The starting design is an antibody Fv that sits on a stretch of helices and loops in its target, an ArsR family transcriptional regulator. All structures and binding changes described here are a computer model's predictions, not observations.

Target: MKDKYEVNAKIFKALSDQNRLKIIHILSDGERCACELLNYFNFTQPTLSHHMKVLIDCELVTSRKEGTWNHYSLVEENAKELVDFLNEIIYPERE

Starting design: VH: QVQLVQSGAEVKKPGSSVKVSCKASGGNFLSSEIHWVRQAPGQGLEWIGRILNKVLKTNYNQKFKGRATITADKSTSTAYMELSSLRSEDTAVYYCARIDLSSSPMLDYWGQGTLVTVSS VL: QIQLTQSPSSLSASVGDRVTITCSASSSVNNMYWYQQKPGKAPKAWIYYTNKLESGVPSRFSGSGSGTDYTLTISSLQPEDFATYYCQQFFSLPWTFGGGTKVEIK

Predicted starting complex, target first:
Amino acid sequence: MKDKYEVNAKIFKALSDQNRLKIIHILSDGERCACELLNYFNFTQPTLSHHMKVLIDCELVTSRKEGTWNHYSLVEENAKELVDFLNEIIYPERE
Amino acid sequence: QVQLVQSGAEVKKPGSSVKVSCKASGGNFLSSEIHWVRQAPGQGLEWIGRILNKVLKTNYNQKFKGRATITADKSTSTAYMELSSLRSEDTAVYYCARIDLSSSPMLDYWGQGTLVTVSS
Amino acid sequence: QIQLTQSPSSLSASVGDRVTITCSASSSVNNMYWYQQKPGKAPKAWIYYTNKLESGVPSRFSGSGSGTDYTLTISSLQPEDFATYYCQQFFSLPWTFGGGTKVEIK
């Protein structure tokens, strides 16, 4: 199905960066503030905002603002759909 | 090898303050968090708060907000927890412990603990 | 804040017994974390990501669960497993621990 390949290809492009992969890993155990992410990377807030925009645009991440800090969460449904997509194309059902 | 070494036991009077140190070695201090957890005699573990060592942001358990102050000195790789207005119920062993979110996101290395006794 | 309720608070069992400890969260979490503490010692990291054993943890330990309900299981209790076990959530501030489960060997 072309639509599902096009959608997932955009998601894989978003994940083809080591920093964004590490961000997803950190978010897998719950919501984190931008302060936490900045603690674990050697880049500034503008660079973080760019990475988060890429992840938000493909709907893997959502954000909320609390005080002066953005807080980021993994969109678990969409992350599961990505894993399911990979599983389907690598291990197709027989019959 | 990561090590957390805490300052020695203290005996304090009610109303006073205590400052416990936690010196880290063998790891990357700036890429970690230091958490403070206490354990009263015969009781469970109670989270006090944390500091993000690079950005120096803190979070506190609301129970201790206003009395606990957590700081870190990047140049000495040392975190501190100060607890003010001490009461007898603050008698506990105070632990520092570390989290590195980029590896195993739990308290993977603990200090030896610092006994703080509050008695009149 | 997320409260963690461990059950039982203590138990006594024989060497070779299967032991199960439960941890219930007041709201859903993604994972549960477990610590072992022996008397007079600091806690040790034991199980992370619900079911992954920390280095050096014997394979007789396992973890499972999802949502609000999590377990730590010891398939065949050994004398060195005498300790108190704490669950901990790392999902939402403030971080919280369960009340602990003391395991005693008969």

Binder residues carry H: (heavy) or L: (light) and are numbered sequentially along each chain; target residues have no prefix. The heavy chain loops gather around Glu36, Asn39 and Tyr40, while the light chain meets His25 and the loop from Asp29 to Arg32. Each variant is made from and compared with the current lead, initially the starting design.

## Variant 1

Problem: In CDR-H3, H:Leu101 rests against Ile26 and Tyr40. Is a colleague right that swapping H:leucine 101 to tryptophan weakens binding?

Solution: Yes, predicted binding is far poorer, with no reliable placement on the target. The double ring probably needs too much room.

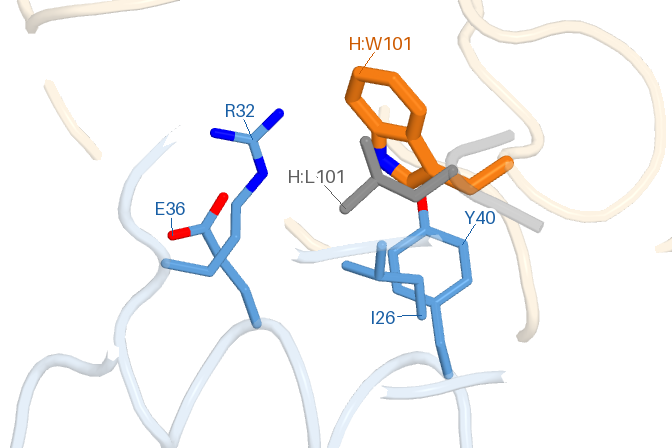
H:leucine 101 to tryptophan near Ile26 and Tyr40, with the old side chain gray, the new orange and target residues blue. Here and below, any dashes link polar atoms that lie close in one sampled model; some don't hold up in repeat predictions, and the text doesn't count them.

## Variant 2

Problem: In CDR-L3, L:Phe91 lies against Gly30. Does L:phenylalanine 91 to asparagine hurt binding?

Solution: No, it is predicted to help, and this becomes the current lead. L:Asn91 only grazes Asp29 through Arg32, while L:Asn30 gains contact with Asp29. A polar group may suit this charged loop better.

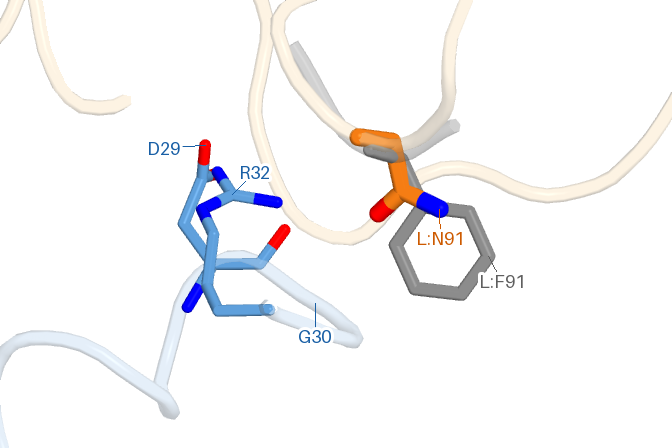
L:phenylalanine 91 to asparagine near Asp29, Gly30 and Arg32.

## Variant 3

Problem: H:Ser32 in CDR-H1 makes a backbone hydrogen bond to Asn39, and L:Tyr49 in CDR-L2 hydrogen-bonds to His25. Do H:serine 32 to asparagine and L:tyrosine 49 to asparagine together reduce affinity?

Solution: Yes, computed affinity falls sharply, and no dependable complex forms. Asparagine may not reach His25, but either swap could be responsible.

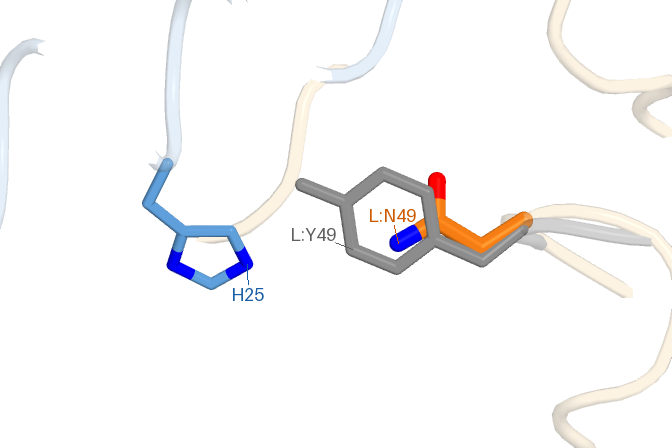
L:tyrosine 49 to asparagine beside His25.

## Variant 4

Problem: In CDR-H2, H:Lys54 contacts Asn39 and hydrogen-bonds to Asn42 and the Phe41 backbone. A colleague expects poorer binding from H:lysine 54 to leucine. Do you agree?

Solution: Yes, modelled binding is much weaker and the pose uncertain. Leucine's side chain cannot donate hydrogen bonds, a likely cause.

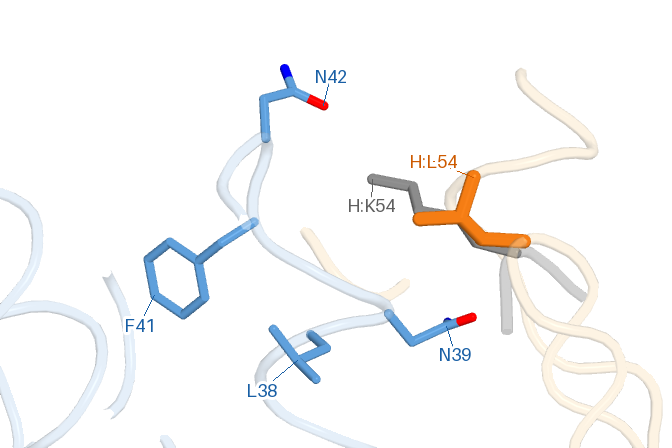
H:lysine 54 to leucine near Asn39, Phe41 and Asn42.

## Variant 5

Problem: H:Lys57, also in CDR-H2, leans on Cys35. Does H:lysine 57 to glutamine hurt binding?

Solution: Yes, it hurts predicted binding badly, leaving no trustworthy pose. Lysine's reach or charge may matter, though this contact hardly explains so large a loss.

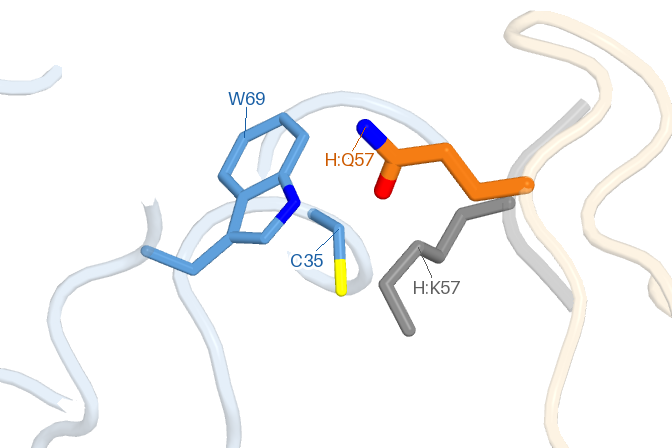
H:lysine 57 to glutamine near Cys35 and Trp69.

## Variant 6

Problem: H:Leu52 in CDR-H2 nestles against Cys35, Glu36 and Asn39. Does H:leucine 52 to tryptophan reduce affinity?

Solution: Yes, expected affinity drops steeply, and the binder's position becomes unclear. Tryptophan probably crowds this helix.

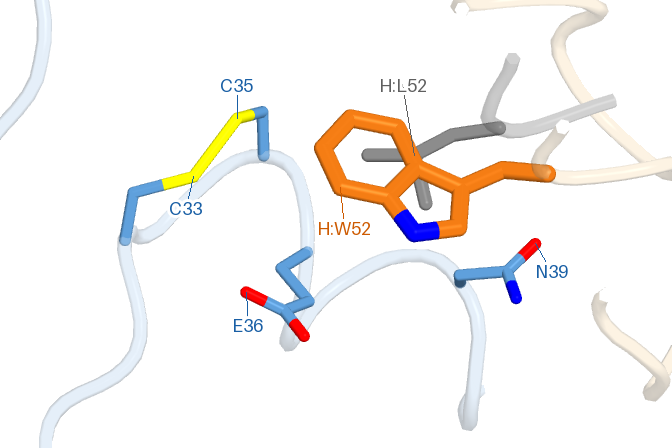
H:leucine 52 to tryptophan near Cys35, Glu36 and Asn39.

## Variant 7

Problem: L:Asn91 skims the loop from Asp29 to Arg32. Is it true, as a colleague thinks, that L:asparagine 91 to tryptophan weakens binding?

Solution: No, predicted binding is comparable, and the lead stays. The ring covers Asp29 and Gly30, but L:Asn30 loses its packing against Asp29, perhaps an even trade.

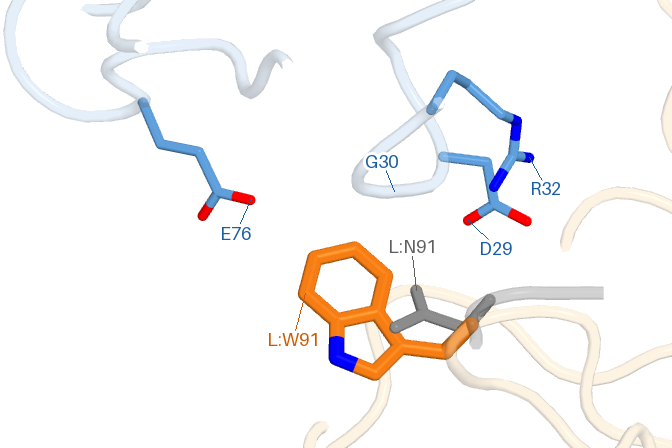
L:asparagine 91 to tryptophan near Asp29 and Gly30.

## Variant 8

Problem: At the same lightly touching position, does L:asparagine 91 to tyrosine hurt binding?

Solution: No, modelled binding is essentially unchanged, so asparagine remains. Tyrosine meets Gly30, and H:Leu101 gains a backbone hydrogen bond to Tyr40. Unlike phenylalanine, the asparagine, tryptophan and tyrosine side chains can all hydrogen-bond, which may matter more than size.

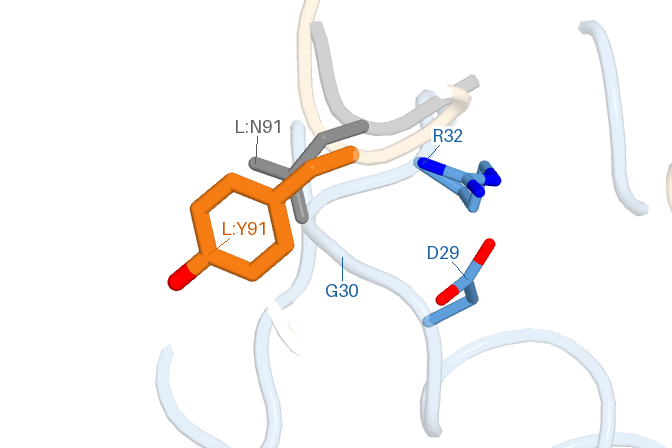
L:asparagine 91 to tyrosine near Asp29, Gly30 and Arg32.

## Variant 9

Problem: H:Ser31 in CDR-H1 just brushes Asn39 and Tyr40. Does H:serine 31 to leucine reduce affinity?

Solution: No, computed affinity seems steady, and the swap is not kept. Leucine reaches Tyr40, while H:Lys54 trades its hydrogen bond with Asn42 for one with the Leu38 backbone. The extra packing apparently adds little.

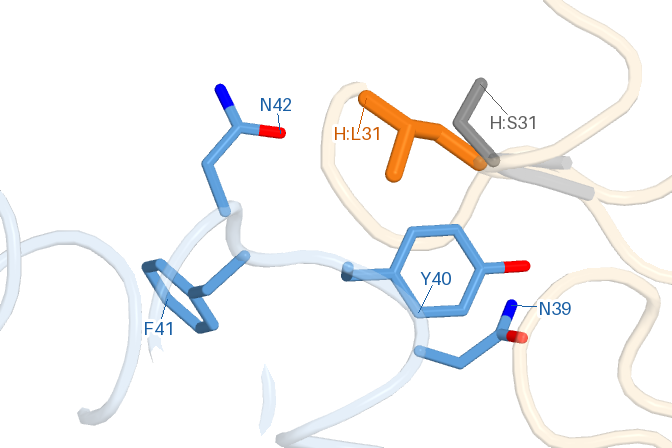
H:serine 31 to leucine near Asn39 and Tyr40.

## Variant 10

Problem: L:Phe90 in CDR-L3 makes a backbone hydrogen bond to Arg32. A colleague suspects that L:phenylalanine 90 to tryptophan weakens binding. Is that so?

Solution: Yes, the prediction agrees. Tryptophan keeps that bond, presses against Asp29 and Arg32, and hydrogen-bonds to Asp29, but H:Val55 loses its packing against Asn39. The added bulk may shift the binder.

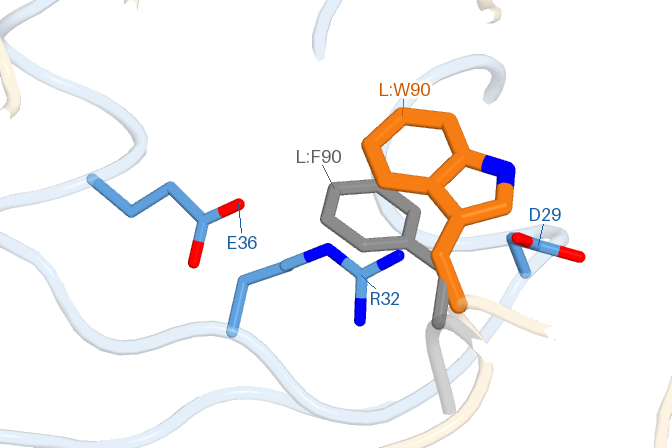
L:phenylalanine 90 to tryptophan near Asp29, Arg32 and Glu36.

## Variant 11

Problem: H:Arg50 in CDR-H2 forms a salt bridge with Glu36, and the L:Phe90 backbone bonds to Arg32. Does pairing H:arginine 50 to asparagine with L:phenylalanine 90 to tryptophan hurt binding?

Solution: Yes, predicted binding suffers. H:Asn50 has no lasting target contact, while L:Trp90 keeps the backbone bond. The tryptophan swap also fares worse alone, so the salt bridge's worth is unclear.

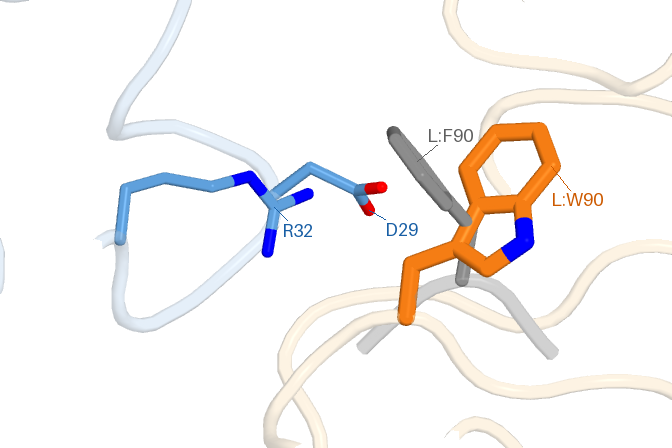
L:phenylalanine 90 to tryptophan near Asp29 and Arg32.

## Variant 12

Problem: H:Ser31 scarcely reaches Asn39 and Tyr40, and L:Phe90 holds Arg32 through its backbone. Do H:serine 31 to tyrosine and L:phenylalanine 90 to alanine together reduce affinity?

Solution: No, modelled affinity increases, and both swaps enter the current lead. H:Tyr31 lies against Tyr40 and Asn42, and L:Ala90 keeps the backbone bond. H:Glu33 and H:Leu101 gain backbone hydrogen bonds to Tyr40, while H:Lys54 switches from Asn42 to the Leu38 backbone. New aromatic packing, less crowding or both could account for the gain.

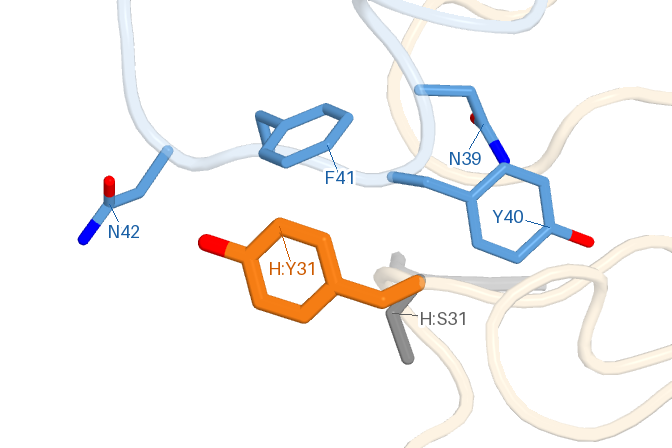
H:serine 31 to tyrosine near Tyr40 and Asn42.

## Variant 13

Problem: In CDR-H3, the H:Ile99 backbone bonds to Tyr40, and H:Ser102 touches Lys22. A colleague thinks H:isoleucine 99 to tyrosine plus H:serine 102 to tryptophan weakens binding. What is your opinion?

Solution: Predicted binding is comparable, and the lead stands. Both rings meet Tyr40, and tryptophan also contacts Lys22, Ile26 and Phe41. Losses may offset this: H:Glu33 and H:Leu101 give up backbone bonds to Tyr40, and H:Pro105 leaves Asp29.

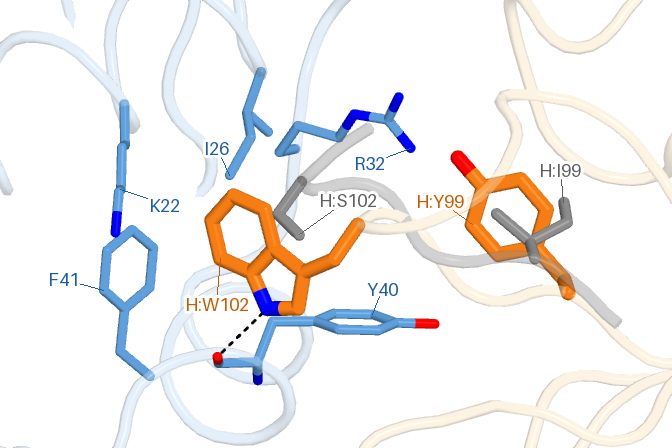
H:isoleucine 99 to tyrosine and H:serine 102 to tryptophan near Lys22, Ile26, Tyr40 and Phe41.

## Variant 14

Problem: H:Leu101 sits against Ile26 and Tyr40, its backbone bonded to the latter. Does H:leucine 101 to isoleucine hurt binding?

Solution: Yes, computed binding weakens. Isoleucine touches both residues, but the backbone bond disappears, as does the H:Pro105 contact with Asp29. Branching nearer the backbone may distort the loop.

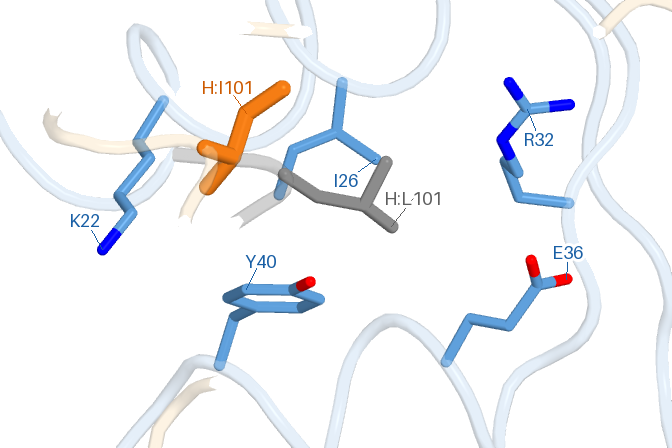
H:leucine 101 to isoleucine near Ile26 and Tyr40.

## Variant 15

Problem: H:Val55 in CDR-H2 rests on Leu38 and Asn39, with a backbone bond to Asn39. Does H:valine 55 to serine reduce affinity?

Solution: Yes, predicted affinity falls greatly, with no convincing pose. Small, polar serine probably cannot replace the hydrophobic contact with Leu38.

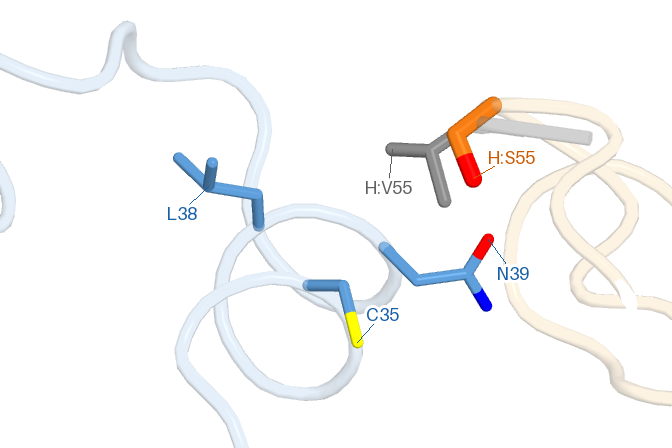
H:valine 55 to serine near Leu38 and Asn39.

## Variant 16

Problem: H:Lys57 touches Cys35, and H:Leu101 touches Ile26 and Tyr40. Is a colleague right to expect poorer binding from H:lysine 57 to glutamine with H:leucine 101 to isoleucine?

Solution: Yes, modelled binding is far poorer and the placement unreliable. Each swap is unfavorable alone, and the glutamine may suffice to explain the loss.

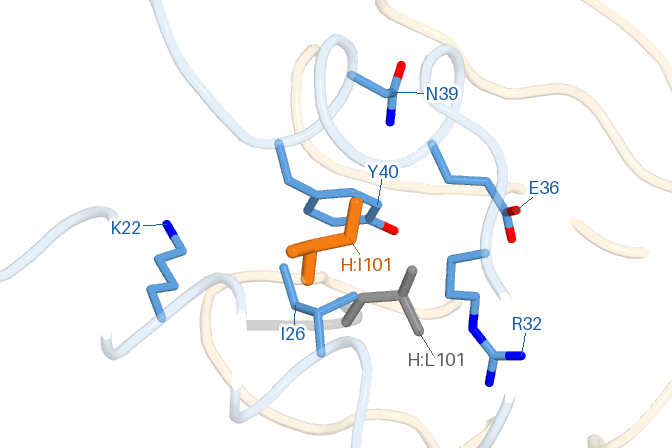
H:leucine 101 to isoleucine near Ile26, Asn39 and Tyr40.

## Variant 17

Problem: H:Glu33 in CDR-H1 packs against and hydrogen-bonds to Tyr40, close to the like-charged Glu36. Does H:glutamate 33 to tryptophan hurt binding?

Solution: Yes, it is predicted to hurt severely, and no credible complex emerges. Added bulk and lost hydrogen bonding probably outweigh any relief from repulsion.

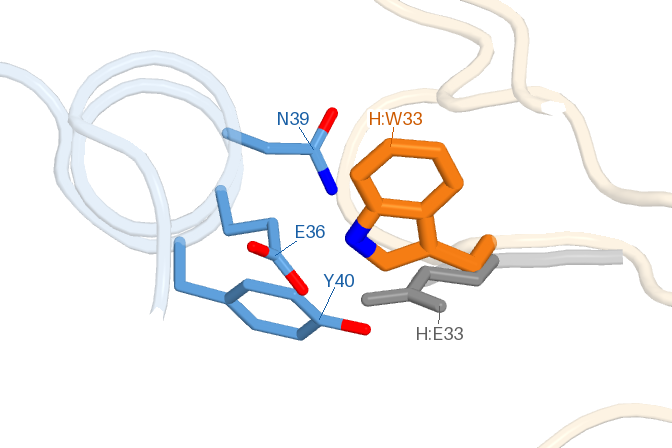
H:glutamate 33 to tryptophan near Glu36 and Tyr40.

## Variant 18

Problem: L:Asn31 in CDR-L1 hydrogen-bonds to Asp29. Does L:asparagine 31 to arginine reduce affinity?

Solution: No, computed affinity rises, making this the current lead. Arginine lies along Ser28 and Asp29, bonds to the Ser28 backbone and forms a salt bridge with Asp29. The charge pairing likely outweighs the loss of the H:Glu33 backbone bond to Tyr40.

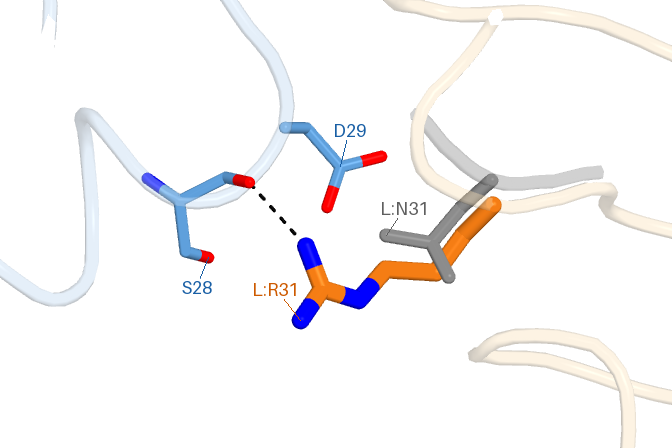
L:asparagine 31 to arginine near Ser28 and Asp29.

## What the predictions favor

Variant 18 is the best overall, with far better predicted binding than the start and a moderately confident modelled interface. It carries H:Tyr31, L:Arg31, L:Ala90 and L:Asn91.

Final design: VH: QVQLVQSGAEVKKPGSSVKVSCKASGGNFLYSEIHWVRQAPGQGLEWIGRILNKVLKTNYNQKFKGRATITADKSTSTAYMELSSLRSEDTAVYYCARIDLSSSPMLDYWGQGTLVTVSS VL: QIQLTQSPSSLSASVGDRVTITCSASSSVNRMYWYQQKPGKAPKAWIYYTNKLESGVPSRFSGSGSGTDYTLTISSLQPEDFATYYCQQANSLPWTFGGGTKVEIK

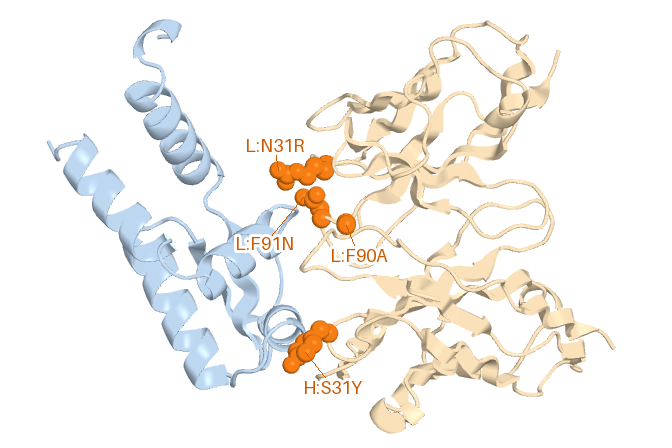
The whole final complex, with the target pale blue, the binder pale orange and side chains that differ from the start as orange spheres.

The heavy chain holds the stretch from Cys35 to Phe41, with many backbone hydrogen bonds to Asn39 and Tyr40. Here the predictions favor modest hydrophobic side chains at H:Leu52, H:Val55 and H:Leu101, long positive ones at H:Lys54 and H:Lys57, and a hydrogen-bond partner for Tyr40 at H:Glu33.

Along the Asp29 loop, they favor a positive charge at L:Arg31 and a side chain capable of hydrogen bonding at L:Asn91. Aromatic H:Tyr31 and small L:Ala90 are supported only as a pair.

Avoid tryptophan at H:33, H:52, H:101 and L:90, isoleucine at H:101, serine at H:55, and neutral replacements for the two lysines. Extra contacts alone do not ensure stronger predicted binding, especially when existing ones are lost in exchange.